Student: A tryptophan near the end of the chain stands out in this target, a staphylococcal surface anchored protein. Here are the sequences.

Target: MQQAQNVAGVDTVKSSANTLNGAMGTLRNSIQDNTATKNGQNYLDATERNKTNYNNAVDSANGVINATSNPNMDANAINQIATQVTSTKKCIRWYT

Starting nanobody: EVQLVESGGGLVQPGGSLRLSCAASDYSITLFMAGWYRQAPGKGREFVAAISINGFTNYADSVKGRFTISRDNSKNTVYLQMNSLRAEDTAVYYCAAELDPLSDERYWGQGTQVTVSS

A model of the two together, with the target as the first chain:
Amino acid sequence: MQQAQNVAGVDTVKSSANTLNGAMGTLRNSIQDNTATKNGQNYLDATERNKTNYNNAVDSANGVINATSNPNMDANAINQIATQVTSTKKCIRWYT
Amino acid sequence: EVQLVESGGGLVQPGGSLRLSCAASDYSITLFMAGWYRQAPGKGREFVAAISINGFTNYADSVKGRFTISRDNSKNTVYLQMNSLRAEDTAVYYCAAELDPLSDERYWGQGTQVTVSS
């Protein structure tokens, strides 16, 4: 039992952990294809601005995943980073 | 069924301006990625501009500096402001959208004609 909590407190902690776990799963999935993306022709032909936007989003994702720092982590913040990865990736792909 | 509705096309003289609009028929639908393609007679469909839900944009080189894509989240609508229009911009303009970060399924509008003629 995590700390002196009643049953309702344990359920609340478990629910919060599940929501965060879902957000982390989404985040990891968003960068799974990073190597393939950066080797793809759409990325190679993309503008420096579009490459920078994508690479910055991936760097933010890796910072969260590797727990290198993010003192204000919550599920919404994690999901926003995943959205940045996915949206910049799509923007690269829409050029063609 | 998802429907994208374009408006704002028309006939305009060279150097003129038009503003295209694109909205989903159902306000509950989120345009995760939206943009514009165009097709002139006898040619393939060509990318014009795109905007993501986070506001990241991309433009074809042929329209940079003349066209501006924007979105109004309160209206779930994407706009294409077309300035300094040229004869080569004459085409049917199609709105396109992807609705889900995990899906590449792309939805298309019916198209709106833009004609730039003296």

How does the nanobody meet it?

Tutor: The target's Trp94 lies in a loop, surrounded by the binder's Met33, Tyr37, Phe47, Ala50 and CDR3, while neighboring helices supply Lys90 and Arg93. Every structure and binding outcome here is predicted by computation, not measured. Numbering is sequential along each chain, not by an antibody scheme.

Student: Call the best design so far the template. What do A34S and A50R do to it?

Tutor: The binder's Ala34 grazes the target's Trp94, and Ala50 rests against it. Predicted affinity falls sharply, and no reliable pose emerges. Arginine may be too large beside the ring.

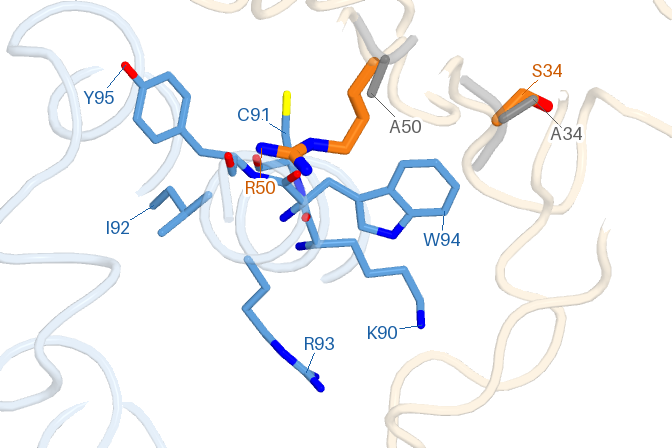
A50R and A34S near target Trp94, overlaid on the template's pose, with old side chains gray, new ones orange and target residues blue. Only one of the repeated predictions is pictured each time, with dashes for its possible hydrogen bonds; some don't hold up in repeat predictions, and the text doesn't count them.

Student: And P101D with R106P?

Tutor: These CDR3 residues touch the target's Thr86 and Trp94, respectively. The pair is predicted to be very harmful, leaving the pose uncertain. Proline restricts the backbone, so removing one and adding another could reshape the loop.

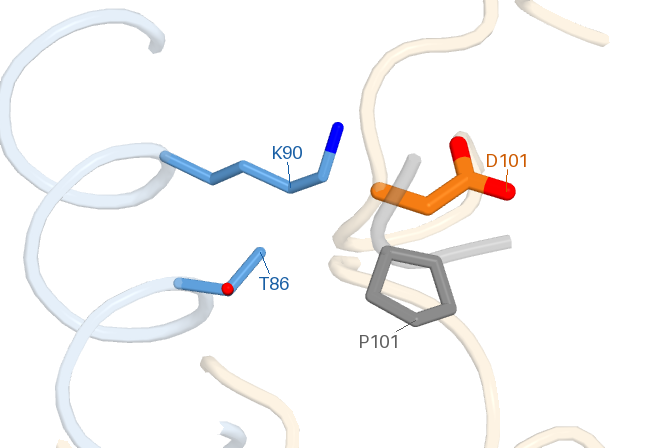
P101D near target Thr86 and Lys90, overlaid on the template's pose.

Student: What about F56D and Y59R in CDR2?

Tutor: Phe56 lies against the target's Asn53 and Thr88; Tyr59 brushes its Tyr95. The variant is computed to be unfavorable. Asp56 touches target Cys91 instead, and Arg59 has no steady partner. The binder's Asn54 gains a hydrogen bond to target Ser87, which may not repay the lost aromatic packing.

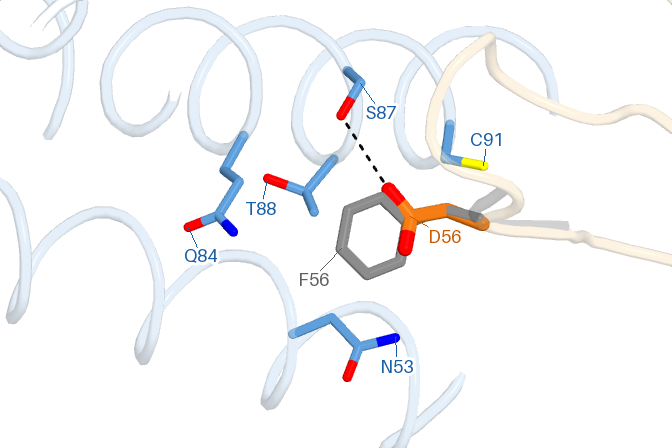
F56D with target Asn53, Thr88 and Cys91.

Student: How do S52T, E98S and D104G fare?

Tutor: Ser52 touches the target's Ser87. Glu98 forms a salt bridge with its Lys90 and hydrogen-bonds to Trp94, while Asp104 pairs with Lys90 and Arg93. Predicted affinity falls steeply, with no dependable pose. Removing two acids opposite a positive patch is a plausible cause.

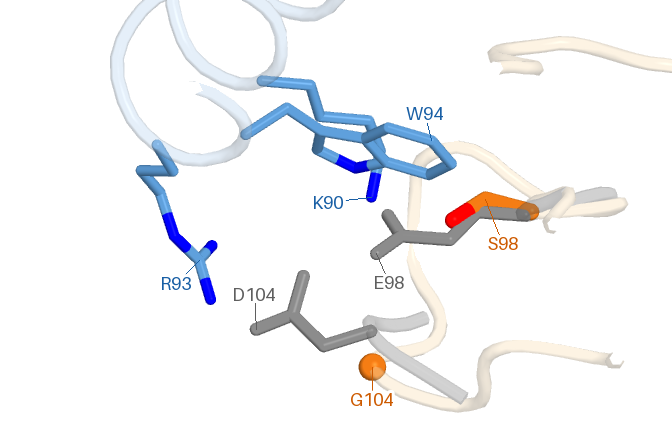
E98S and D104G near target Lys90, Arg93 and Trp94, overlaid on the template's pose.

Student: Suppose E98S comes with G35D instead?

Tutor: Gly35 in CDR1 only skims the target's Trp94, which Glu98 both touches and hydrogen-bonds. This is predicted to be strongly deleterious, and the binder cannot be placed confidently. Serine is probably too short to replace glutamate, and aspartate may crowd the ring.

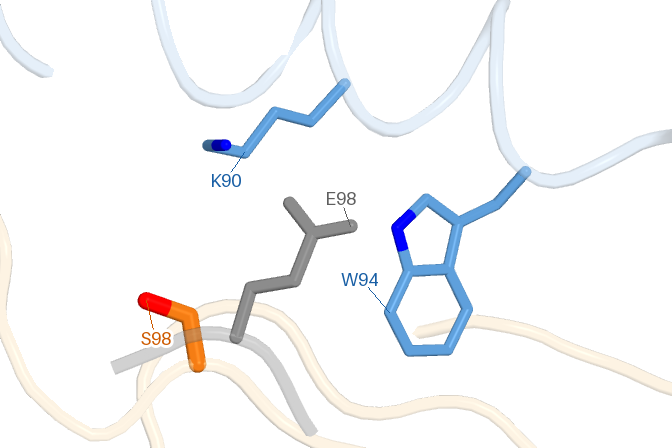
E98S near target Lys90 and Trp94, overlaid on the template's pose.

Student: What about F32L, A50G and R106K?

Tutor: Phe32 in CDR1 covers the target's Thr83, Thr86, Ser87 and Lys90; the other two contact Trp94. The set is computed to be highly unfavorable, with no trustworthy pose. Each replacement trims a side chain, possibly loosening the fit.

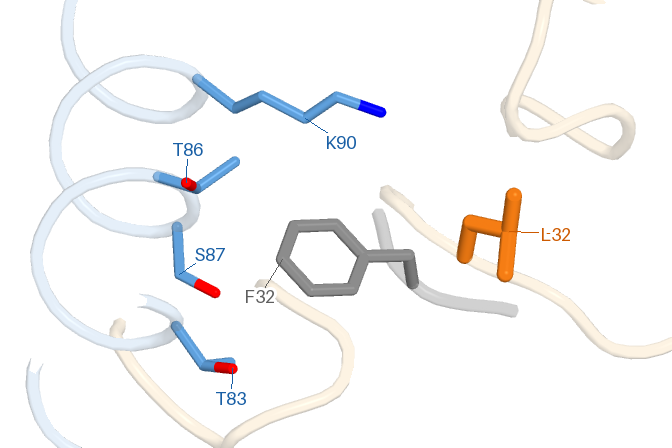
F32L with target Thr83, Thr86, Ser87 and Lys90.

Student: And S52H, A96K and P101T?

Tutor: The originals meet the target's Ser87, Trp94 and Thr86, in that order. A large fall in predicted affinity follows, and the pose is unresolved. Lysine may fit poorly against tryptophan, with positive target residues nearby.

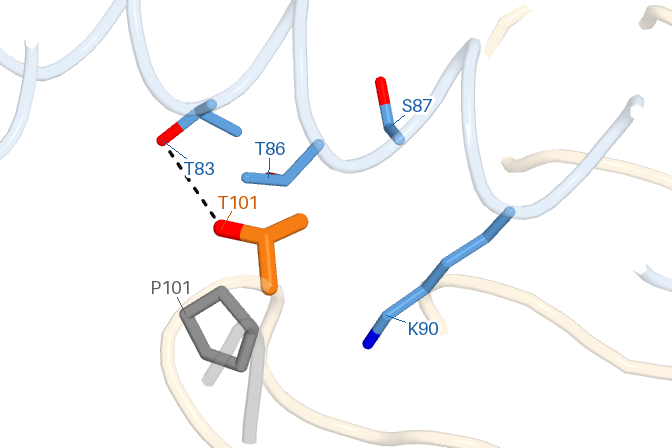
P101T with target Thr86 and Lys90.

Student: What happens with N54I, A96V and L102Y?

Tutor: Asn54 in CDR2 hardly reaches the target's Thr83, Gln84 and Ser87. Ala96 touches Trp94, and Leu102 in CDR3 has no lasting contact. Predicted affinity rises, making this the template. Ile54 now rests on all three helix residues, Val96 still meets Trp94, and Tyr102 reaches target Ser30 and Thr86. The binder's Tyr37 loses a hydrogen bond, while its Asp100 gains a backbone one to target Lys90. Broader helix coverage probably helps, though no single replacement can take the credit.

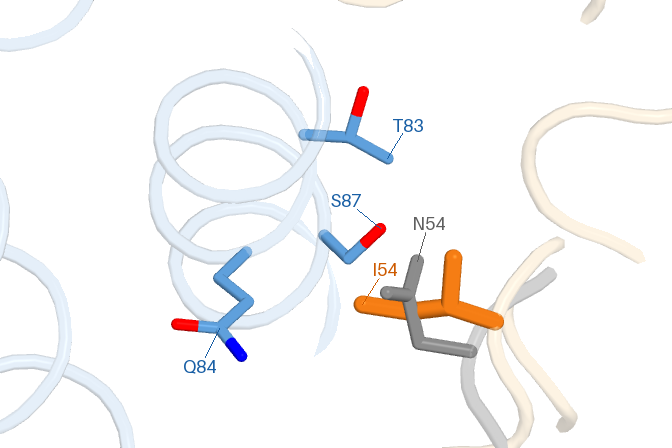
N54I with target Thr83, Gln84 and Ser87.

Student: How about N58R and P101I?

Tutor: Asn58 in CDR2 hydrogen-bonds to the target's Asn50 and the backbone of Cys91 and Trp94; Pro101 sits on Thr86. Together they are predicted to be very harmful. Ile101 keeps its contact, and Arg58 bonds to the backbone of target Cys91 and Ile92, but the Asn50 and Trp94 bonds vanish, as does the binder's backbone bond to target Arg49. A short amide seems to suit this network better.

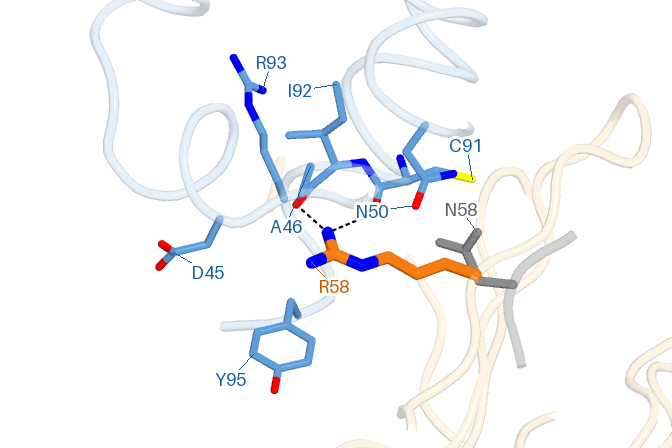
N58R with target Asn50, Cys91, Ile92 and Tyr95.

Student: And A50L, E98Q and Y102V?

Tutor: Ala50 and Glu98 flank the target's Trp94, with Glu98 now bridging both Lys90 and Arg93. Tyr102 touches its Ser30 and Thr86. Predicted affinity falls a long way, and no clear pose forms. Glutamine keeps glutamate's shape without its charge, which may matter, as may leucine's bulk.

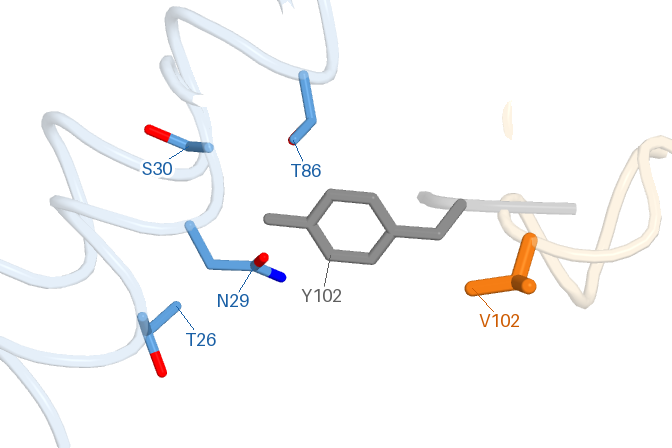
Y102V near target Ser30 and Thr86, overlaid on the template's pose.

Student: What do T57S and R106D do?

Tutor: Thr57's backbone bonds to the target's Arg49. Arg106 lies on its Trp94, near the like-charged Arg93. The pair is predicted to be severely deleterious, without a convincing pose. Any relief of repulsion may be outweighed by losing arginine's long contact with the ring.

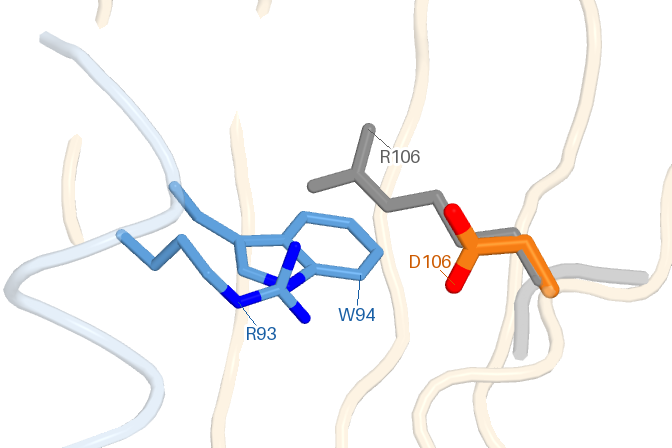
R106D near target Arg93 and Trp94, overlaid on the template's pose.

Student: What about E98M, Y102I and R106S?

Tutor: Glu98 and Arg106 both border the target's Trp94, and Tyr102 meets its Ser30 and Thr86. This variant is computed to be strongly unfavorable, its pose in doubt. Methionine cannot form Glu98's salt bridges, which is one likely cost.

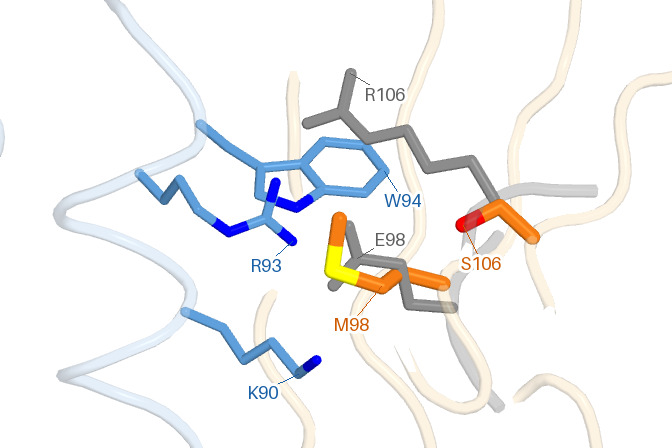
E98M and R106S near target Lys90, Arg93 and Trp94, overlaid on the template's pose.

Student: And T57I with V96A?

Tutor: Thr57 reaches the target's Arg49 through its backbone, and Val96 touches Trp94. The pair is predicted to be beneficial and becomes the template. Ile57 keeps the backbone bond, and the restored Ala96 still meets Trp94, so the contacts do not explain the gain.

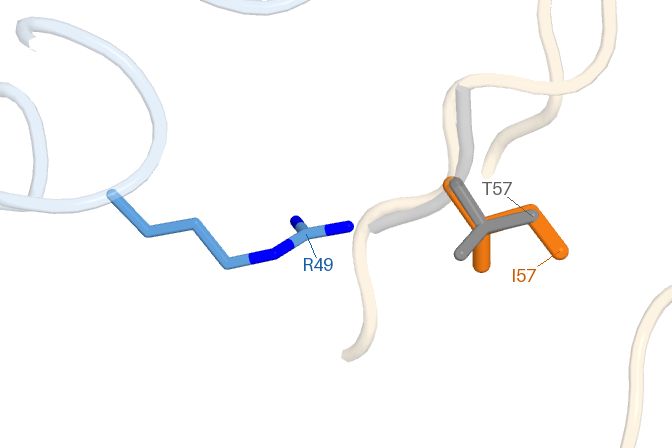
T57I with target Arg49.

Student: How do Y102L and R106Y fare?

Tutor: Tyr102 spans the target's Ser30 and Thr86, while Arg106 leans on Trp94. Predicted affinity falls heavily, with no reliable pose. The starting design holds a pose with Leu102, so suspicion leans toward R106Y.

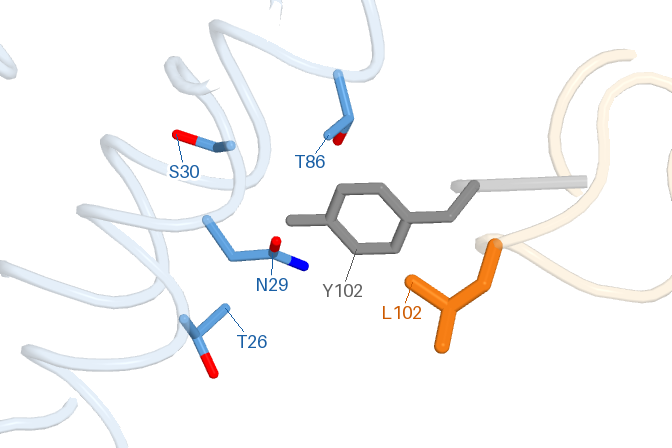
Y102L near target Ser30 and Thr86, overlaid on the template's pose.

Student: What about F32I, G35T and S52D?

Tutor: Phe32 covers the target helix from Thr83 to Lys90, Gly35 skims its Trp94, and Ser52 touches Ser87. The combination is predicted to be very harmful, and placement is uncertain. Isoleucine probably cannot match the ring's coverage, and the other two add bulk.

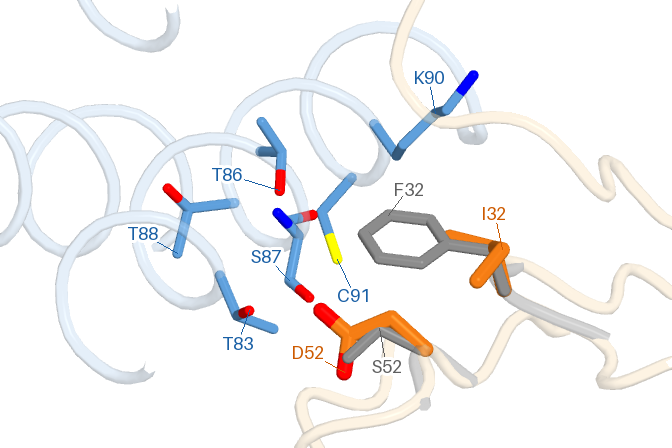
F32I and S52D near target Thr86, Ser87 and Lys90, overlaid on the template's pose.

Student: And G35R, E98D and Y102F?

Tutor: Gly35 lies just beside the target's Trp94, Glu98 engages that ring plus Lys90 and Arg93, and Tyr102 meets Ser30 and Thr86. These are computed to be highly unfavorable, yielding no dependable pose. Aspartate keeps the charge with less reach, but arginine crowding could equally be responsible.

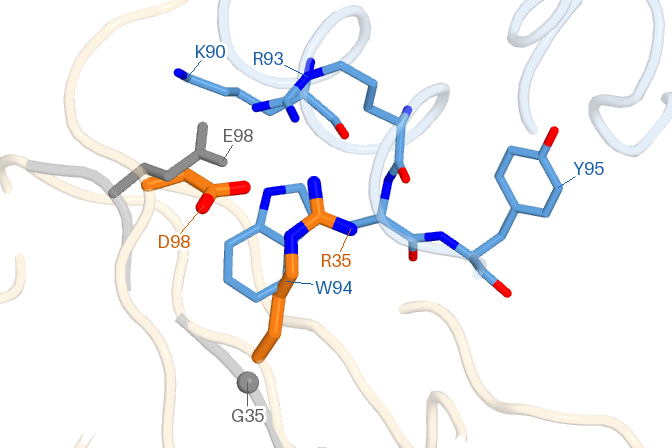
E98D and G35R near target Lys90, Arg93 and Trp94, overlaid on the template's pose.

Student: What happens with G35S and S103V?

Tutor: Gly35 grazes the target's Trp94, and Ser103's backbone bonds to its Lys90. Predicted affinity falls sharply, leaving the pose unsettled. Perhaps even serine is too big at position 35, or branched valine distorts CDR3.

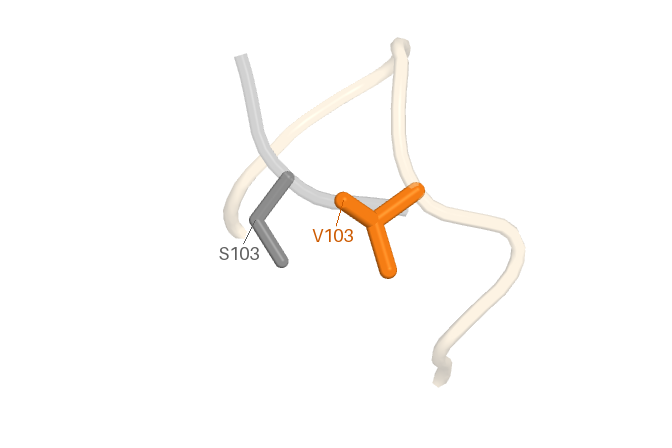
S103V, overlaid on the template's pose, with no target residue near enough to draw.

Student: How about A34R, F56W and P101G?

Tutor: Ala34 brushes the target's Trp94, Phe56 lies on its Asn53 and Thr88, and Pro101 touches Thr86. The set is predicted to be strongly deleterious. Arg34 and Trp56 keep those contacts, but Gly101 only grazes the helix. The binder's Asn58 loses both bonds to the target backbone, although its Tyr37 and Asp61 each gain a hydrogen bond. A looser CDR3 and a shifted CDR2 may be responsible.

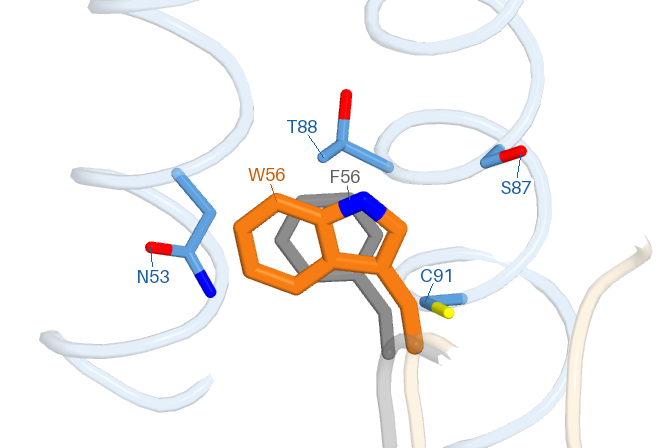
F56W with target Asn53 and Thr88.

Student: Which design comes out best overall?

Tutor: The one carrying N54I, T57I and L102Y. Its predicted affinity is far above the starting design's, though the modelled interface is only moderately confident.

Final nanobody: EVQLVESGGGLVQPGGSLRLSCAASDYSITLFMAGWYRQAPGKGREFVAAISIIGFINYADSVKGRFTISRDNSKNTVYLQMNSLRAEDTAVYYCAAELDPYSDERYWGQGTQVTVSS

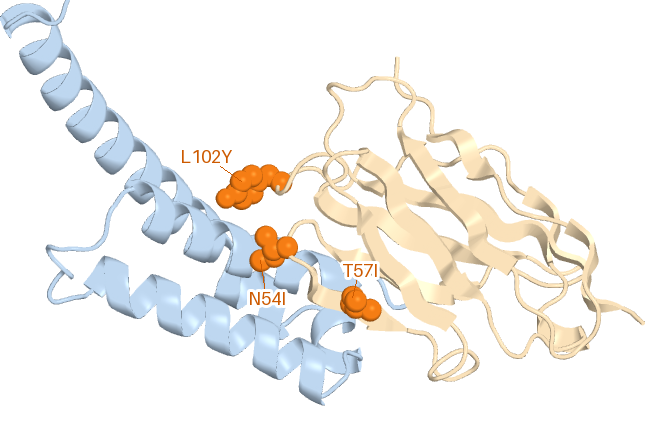
The final complex, with the target pale blue, the binder pale orange and side chains differing from the start as orange spheres.

Student: So what does this target want?

Tutor: Replacements always come in groups here, so single-position preferences are inferences. The predictions favor enclosing the target's Trp94 with the binder's Met33, Tyr37, Phe47 and Arg106, with small residues lining the space: Gly35, Ala50 and Ala96. The target's Lys90 and Arg93 call for acids, the binder's Glu98 and Asp104. Its helices suit broad packing from the binder's Phe32, Ile54, Phe56, Pro101 and Tyr102, while Asn58 supplies a short amide for hydrogen bonds and Ile57 a backbone bond. The predictions argue against crowding the tryptophan, neutralizing or shortening those acids, shrinking the aromatic side chains, or replacing the binder's Pro101 or Arg106.